Scientist: What surface of the target does this nanobody cover? The target is dipicolinate synthase from Gammaproteobacteria: MANPPTEELTILRWPEVSKRTGYKSKSHVEQLEKKGLFPPSVKIGSRAKGWVSVEITEWIQERIAESRGKMGDAA

The starting nanobody is: QVQLVETGGGSVQAGDSLTLSCAASERISSFHRMGWYRQVPGKEREPVAALWVLTDGTNYADSVEGRFTISRDNAKNTMYLRMSSLKPEDTAVYYCAAFVRLGPLEFARYWGQGTQVTVSS

Modelled complex:
């Protein structure tokens, strides 16, 4: 069996992003995005957007690593 | 062990364009995330642009969106920041950064030495 990607590439809407990240304010997350501190959103339609699931997972893993002292500056 | 070297900085006039390069000592296709940051004396280093390597997802600080473009060339192991319509407030030392996954919940963060960009009015 081929070894598929660990996570399927899907687009998450705000409620799922909020649930996974723990952020309760969409506007706060959008401010972080504009500062380059959160994964970029993608447009789904003229007024709809979402976030790439893999990027959200990776961002969460970074936050956990940093909180646990596992994000080290390398030589 | 990753080394990053920025080049392409310099002095230009407002309205000019400039492209910064960040050469990496290892294949950038294997990195988790890369980005450009800038620092003005007396202030903290601030993010300018970010690139998620797996998806090519990019985002920008509000102050540069529409004027700056982050990109990469995997064959040359180089990331770029194309800066257009430069303003005096873009004057800063620009740093590239790379985030490399070492394990499921462990990362290493690498910085370059910085390159100065000065924009005169």

Colleague: It covers a glutamate-rich helix, a neighboring proline-containing loop and a short strand near the C-terminus. The structures and outcomes here are all computed, with no measured affinities behind them. Numbering is sequential along each chain, rather than by an antibody scheme.

Scientist: How does G57F/F99D fare? Gly57 in CDR2 grazes target Pro40 and Glu55, while Phe99 in CDR3 rests on target Met71.

Colleague: It scores far below the starting sequence, with no reliable binding arrangement. Phenylalanine may crowd the interface, or aspartate may suit methionine poorly. The start remains the parent sequence, which changes only when a variant scores above it.

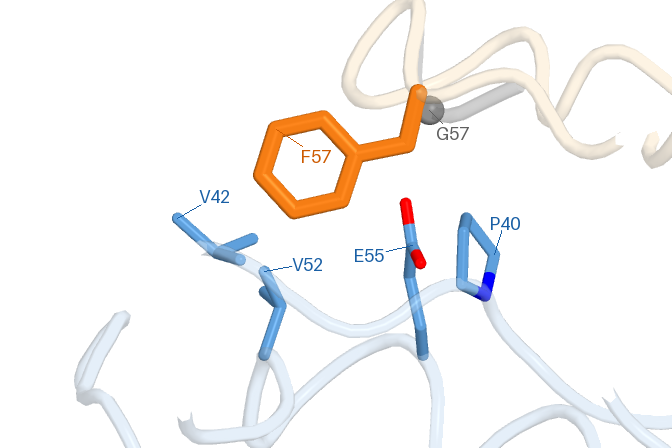
G57F near target Pro40 and Glu55, with the old side chain gray, the new one orange and target residues blue. Dashes in these pictures mark polar contacts in a single prediction; only those that persist from model to model count as bonds in the text.

Scientist: In N59Y/P104L, CDR2's Asn59 starts out contacting target Pro40 and hydrogen bonding to the target's Phe38 backbone. CDR3's Pro104 skims target Gln61.

Colleague: This variant scores above the parent sequence and replaces it. Tyr59 hydrogen bonds to the target's Lys34 backbone and lies against its Lys35 and Gly36, while binder Asp62 loses hold of that Lys34. Leu104 stays peripheral, so tyrosine's longer reach may explain the gain, though neither substitution is isolated.

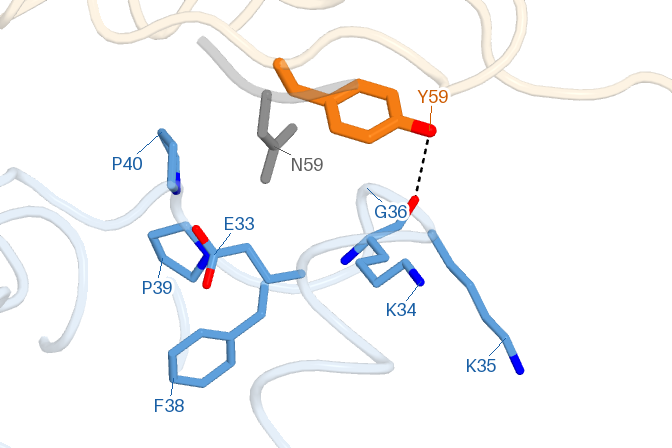
N59Y beside target Lys34, Lys35, Gly36 and Phe38.

Scientist: What about H32K/Y59E/L105Y/F107M? Besides Tyr59, it changes CDR1's His32, hydrogen bonded to target Glu58 and Glu62, and CDR3's Leu105, against target Gln61 and Ile64. Phe107 nestles among target Gln61, Glu62, Ala65 and Met71, pairing backbones with target Lys70 and Gly72.

Colleague: It scores far below the parent sequence, and its placement is uncertain. Too many contacts are at stake to blame one substitution.

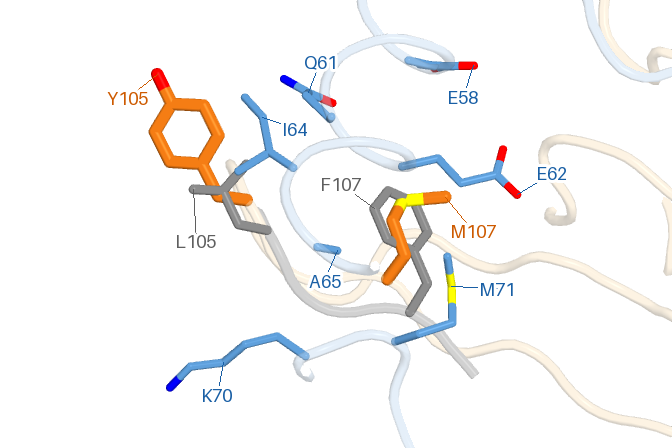
F107M/L105Y near target Gln61, Ile64, Ala65 and Met71.

Scientist: And L104I/F107I, changing peripheral Leu104 and the ring between the target's helix and strand?

Colleague: That scores below the parent sequence. Ile107 retains only target Glu62 and the backbone bond to target Lys70, while Ile104 remains marginal. A shorter, branched side chain probably fills the ring's space poorly.

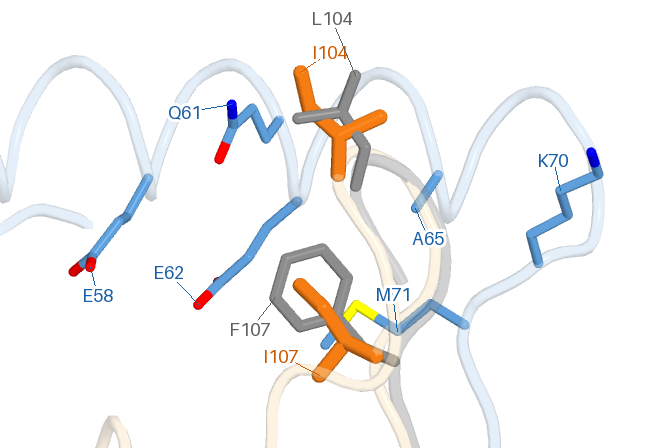
F107I/L104I near target Gln61, Glu62 and Lys70.

Scientist: W52R/R109K replaces CDR2's Trp52, against target Pro39, Pro40 and Glu55, and CDR3's Arg109, which contacts target Met71 and pairs backbones with target Gly72 and Ala74.

Colleague: Scoring far above the parent sequence, it is carried forward. Arg52 still contacts target Glu55 and forms salt bridges with target Glu58 and Glu62. Lys109 keeps the backbone bonds and forms a salt bridge with target Asp73. Both plausibly help by matching the acidic surface.

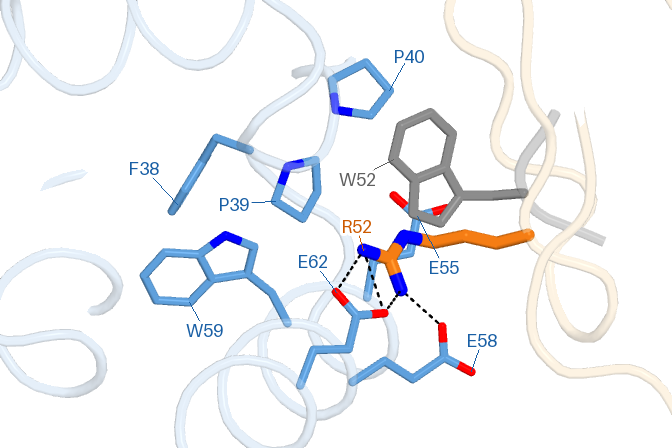
W52R facing target Glu55, Glu58 and Glu62.

Scientist: What happens with T55Q/T58R in CDR2? Thr55 sits against target Val54 and Glu55, hydrogen bonding to the latter, and Thr58 brushes target Pro40.

Colleague: It scores far below the parent sequence. Gln55 hydrogen bonds to target Glu58 instead, Arg58 gains nothing, and binder Tyr59 loses its bond to target Lys34. The longer side chains may displace CDR2.

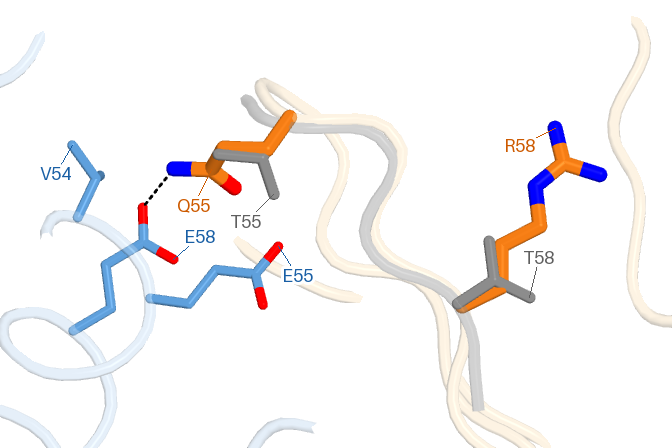
T55Q/T58R with target Val54, Glu55 and Glu58.

Scientist: Consider L54Q/F99I/A108L/Y110N. Leu54, Phe99 and Tyr110 contact target Pro5, Met71 and Ala74 respectively, while Ala108 hardly reaches target Gly72 and Ala74.

Colleague: This scores above the parent sequence and takes its place. Leu108 lies along target Gly72, Asp73 and Ala74, and Asn110 keeps the contact tyrosine had. Gln54 and Ile99 make only glancing contact. Leucine's added coverage may outweigh those losses, but the contributions cannot be separated.

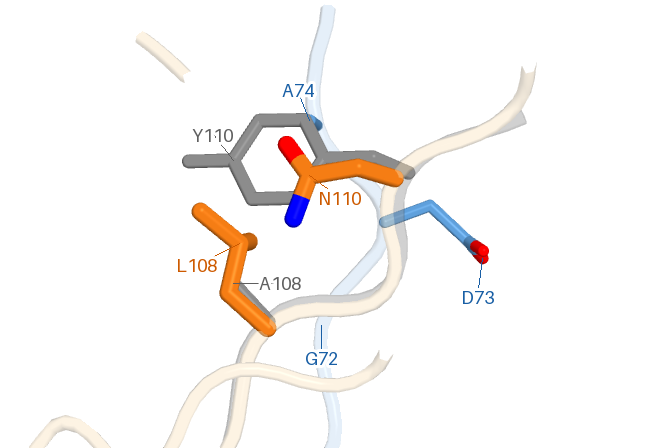
A108L/Y110N along target Gly72, Asp73 and Ala74.

Scientist: Y59F/F107W removes the hydroxyl from Tyr59, which bonds to target Lys34, and enlarges the ring beside target Ala65.

Colleague: The variant scores far below the parent sequence, without a dependable complex. Phenylalanine cannot make that side-chain hydrogen bond, and tryptophan may be too bulky.

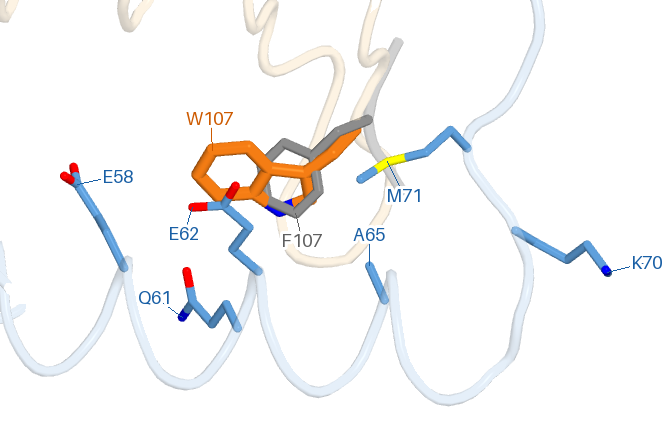
F107W near target Glu62, Ala65 and Met71.

Scientist: How about R33N/Y59F/F107N/K109R? CDR1's Arg33 forms a salt bridge with target Glu62, Tyr59 holds target Lys34, and Phe107 and Lys109 pair with the target strand.

Colleague: It scores far below the parent sequence, and no convincing placement emerges. Removing a charge, a hydroxyl and a hydrophobic ring together probably leaves too little support.

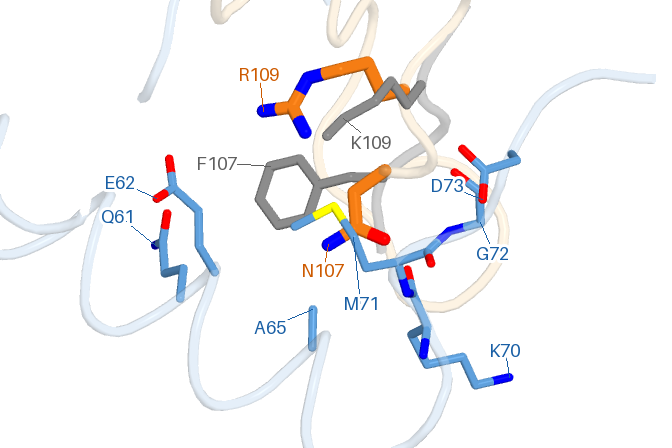
F107N/K109R near target Glu62, Met71 and Asp73, with the variant laid onto the earlier design's pose.

Scientist: And Q54R/T55Y? Gln54 grazes target Val54 and Glu58, while Thr55 hydrogen bonds to target Glu55.

Colleague: The pair scores below the parent sequence. Tyr55 meets target Leu9 and Val54 but lacks threonine's hydrogen bond, and binder Tyr59 releases target Lys34 and Lys35. As with glutamine, a larger residue at 55 may shift the loop.

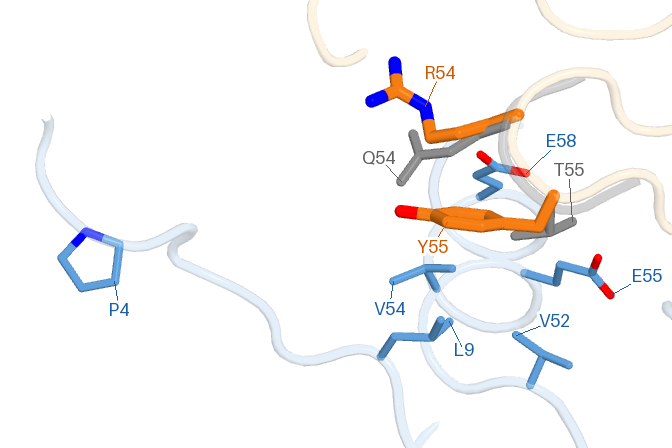
T55Y/Q54R near target Leu9, Val54 and Glu58.

Scientist: F107L/L108D changes the ring against the target helix and the leucine along target Gly72 to Ala74.

Colleague: That variant scores far below the parent sequence. Leu107 keeps the backbone bonds but loses target Gln61, Asp108 scarcely meets the strand, and binder Asn110 loses target Ala74. Reduced packing and repulsion from target Asp73 are both plausible causes.

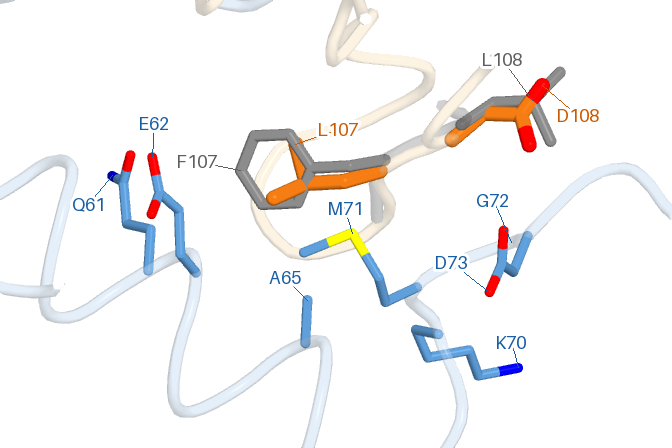
F107L/L108D beside target Gln61, Met71 and Asp73.

Scientist: What about R33K/R52T? Both arginines form salt bridges with target Glu62, and Arg52 also pairs with target Glu58.

Colleague: It scores below the parent sequence. Lys33 preserves its salt bridge, whereas Thr52 hardly reaches the helix, suggesting that the cost lies mainly in lost charge and length at 52.

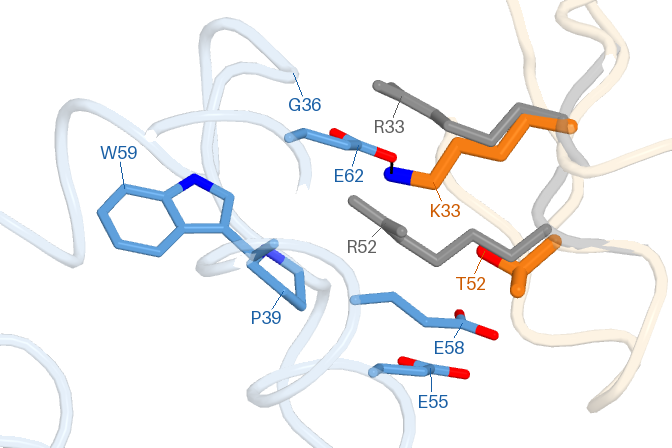
R52T/R33K facing target Glu55, Glu58 and Glu62.

Scientist: R33K/I99M/E106M/F107D alters Arg33 and Phe107 at target Glu62, Ile99 near target Met71, and Glu106 against target Lys70.

Colleague: This combination scores far below the parent sequence and cannot be placed reliably. Aspartate at 107 would put a negative charge beside target Glu62, a likely penalty, though the other substitutions may contribute.

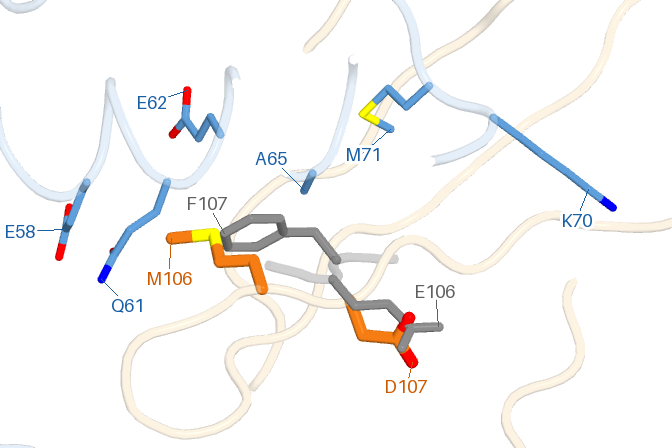
F107D/E106M near target Glu62, Lys70 and Met71.

Scientist: And E106L/F107L, at those same contacts with target Lys70 and the helix?

Colleague: It scores far below the parent sequence, and the nanobody is modelled in a different position. Leu106 meets target Glu8, while Leu107 contacts target Ile11 and Val52 and pairs backbones with target Leu9. The replaced residues may help fix where CDR3 sits.

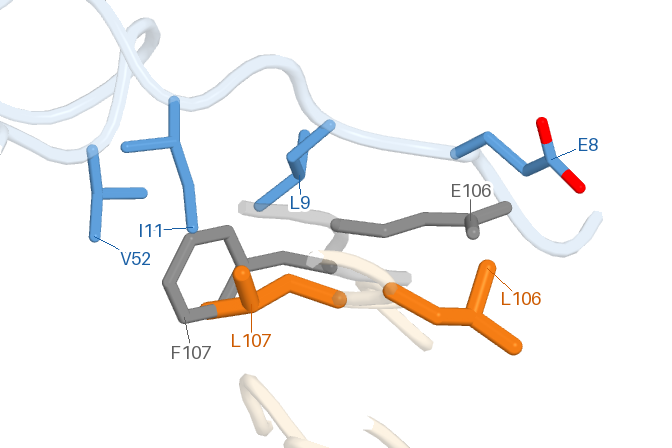
F107L/E106L near target Glu8, Leu9, Ile11 and Val52, with the old binder laid onto the new pose.

Scientist: S29D/S30P/E106M/F107V changes those two contacting residues plus two CDR1 serines that make no lasting target contact.

Colleague: The result scores far below the parent sequence, with no trustworthy arrangement. Valine is probably too small to span helix and strand, and proline could distort CDR1.

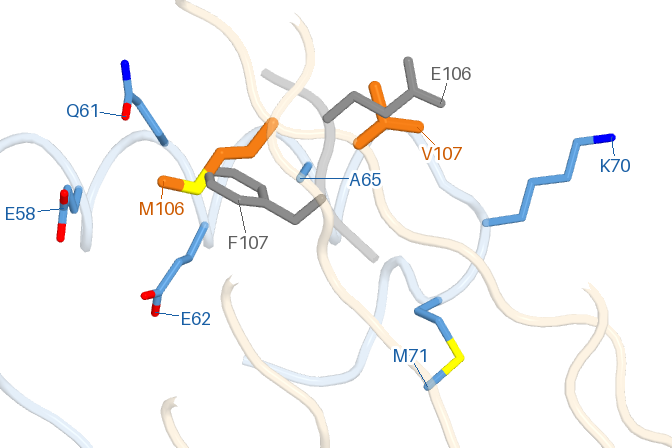
F107V/E106M near target Ala65, Lys70 and Met71.

Scientist: What does S29E/R33S do, given that Ser29 has no regular partner and Arg33 pairs with target Glu62?

Colleague: It scores far below the parent sequence. Neither new residue engages the target steadily, and binder Arg52 and Tyr59 lose their contacts with target Glu55 and Lys34 respectively. Losing the salt bridge while adding negative charge probably suits this acidic surface poorly.

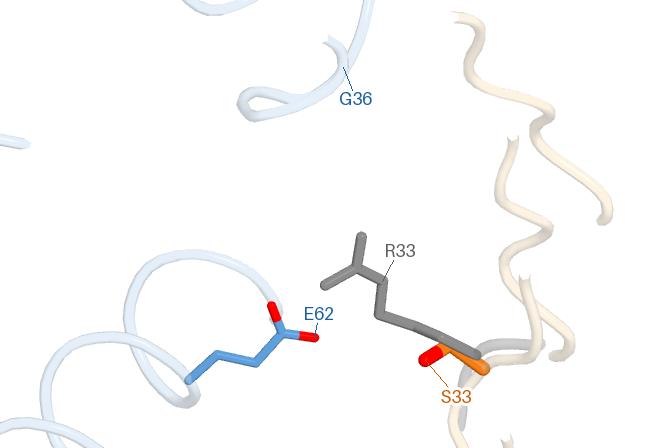
R33S near target Gly36 and Glu62.

Scientist: Take S30Y/R52A/T55N/G57R. Ser30 has no steady partner, Arg52 and Thr55 engage the target's helix glutamates, and Gly57 skims target Pro40 and Glu55.

Colleague: This scores far below the parent sequence. Arg57 gains a salt bridge with target Glu55 and a hydrogen bond to the target's Pro40 backbone. However, Tyr30 and Ala52 make no lasting contact, Asn55 makes little, and binder Tyr59 moves onto target Pro39 and Pro40. The new bonds apparently cannot offset the losses.

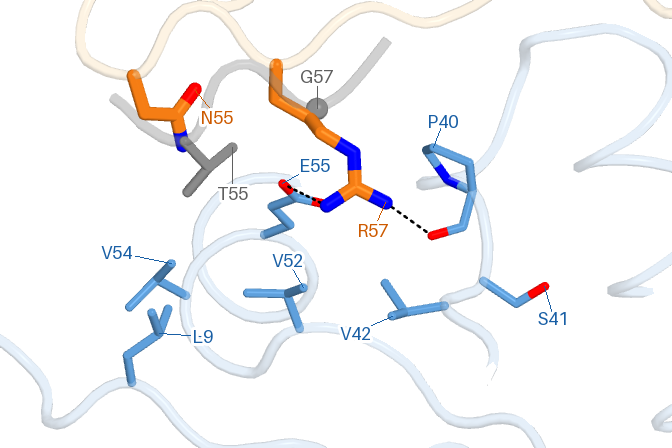
G57R/T55N near target Pro40, Val54 and Glu55.

Scientist: How does S29T/R52P/G57H/K109G compare? Ser29 lacks a regular partner, Arg52 bridges target Glu58 and Glu62, Gly57 brushes target Pro40 and Glu55, and Lys109 pairs backbones with target Gly72 and Ala74.

Colleague: It scores far below the parent sequence, and no credible complex emerges. Proline removes the charge at 52 and may distort CDR2, histidine may crowd that loop, and glycine could loosen CDR3. These possibilities cannot be told apart.

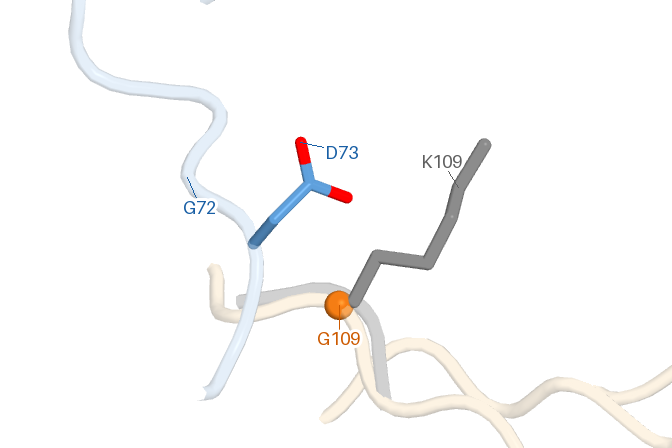
K109G near target Gly72 and Asp73, with the variant laid onto the earlier design's pose.

Scientist: And S30N/F107W, changing an unengaged CDR1 serine and the ring between the target's helix and strand?

Colleague: It scores far below the parent sequence, leaving the complex uncertain. Both variants containing Trp107 behave this way, which suggests that the larger ring does not fit.

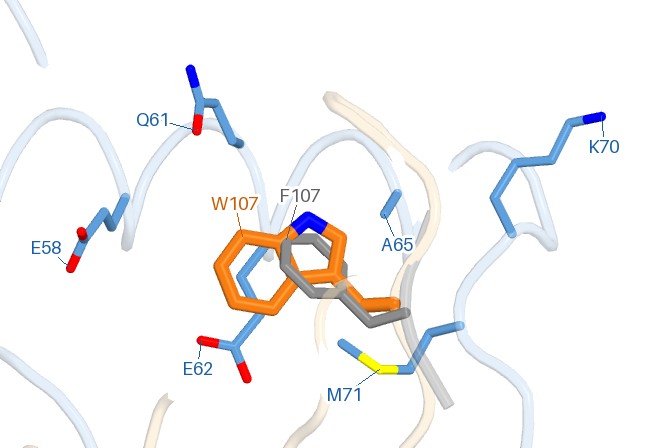
F107W near target Gln61, Glu62, Ala65 and Met71.

Scientist: Which sequence ends up best?

Colleague: The one combining N59Y/P104L, W52R/R109K and L54Q/F99I/A108L/Y110N, which scores far above the start and has a confidently predicted interface: QVQLVETGGGSVQAGDSLTLSCAASERISSFHRMGWYRQVPGKEREPVAALRVQTDGTYYADSVEGRFTISRDNAKNTMYLRMSSLKPEDTAVYYCAAIVRLGLLEFLKNWGQGTQVTVSS

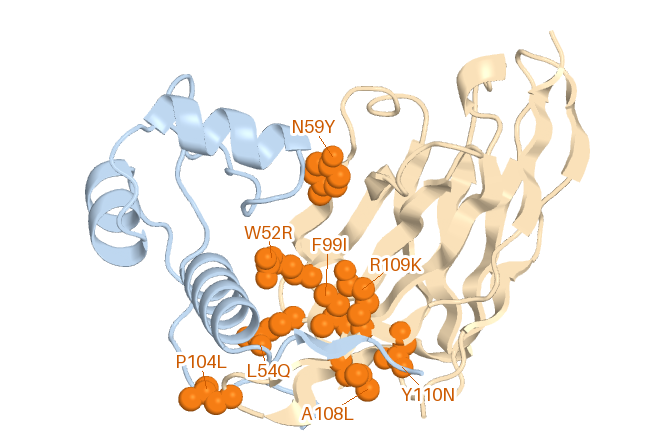
The whole final complex, with the target pale blue, the binder pale orange and the side chains that differ from the start as orange spheres.

Scientist: So what does this target want from a binder?

Colleague: The predictions favor long, positively charged side chains at binder positions 33 and 52, facing the target's helix glutamates. In CDR2, they also favor compact Thr55, hydrogen bonded to target Glu55, and Tyr59, long enough to reach the target's Lys34 backbone.

In CDR3, they favor Phe107 between the target's helix and strand, hydrophobic Leu108 along that strand, and backbone pairing through positions 107 and 109. Every variant replacing Phe107 scores below its parent sequence, although each carries other substitutions too. The predictions argue against changing that ring, removing the positive charge at 33 or 52, enlarging residue 55, or placing acidic side chains at 107 and 108, beside target Glu62 and Asp73.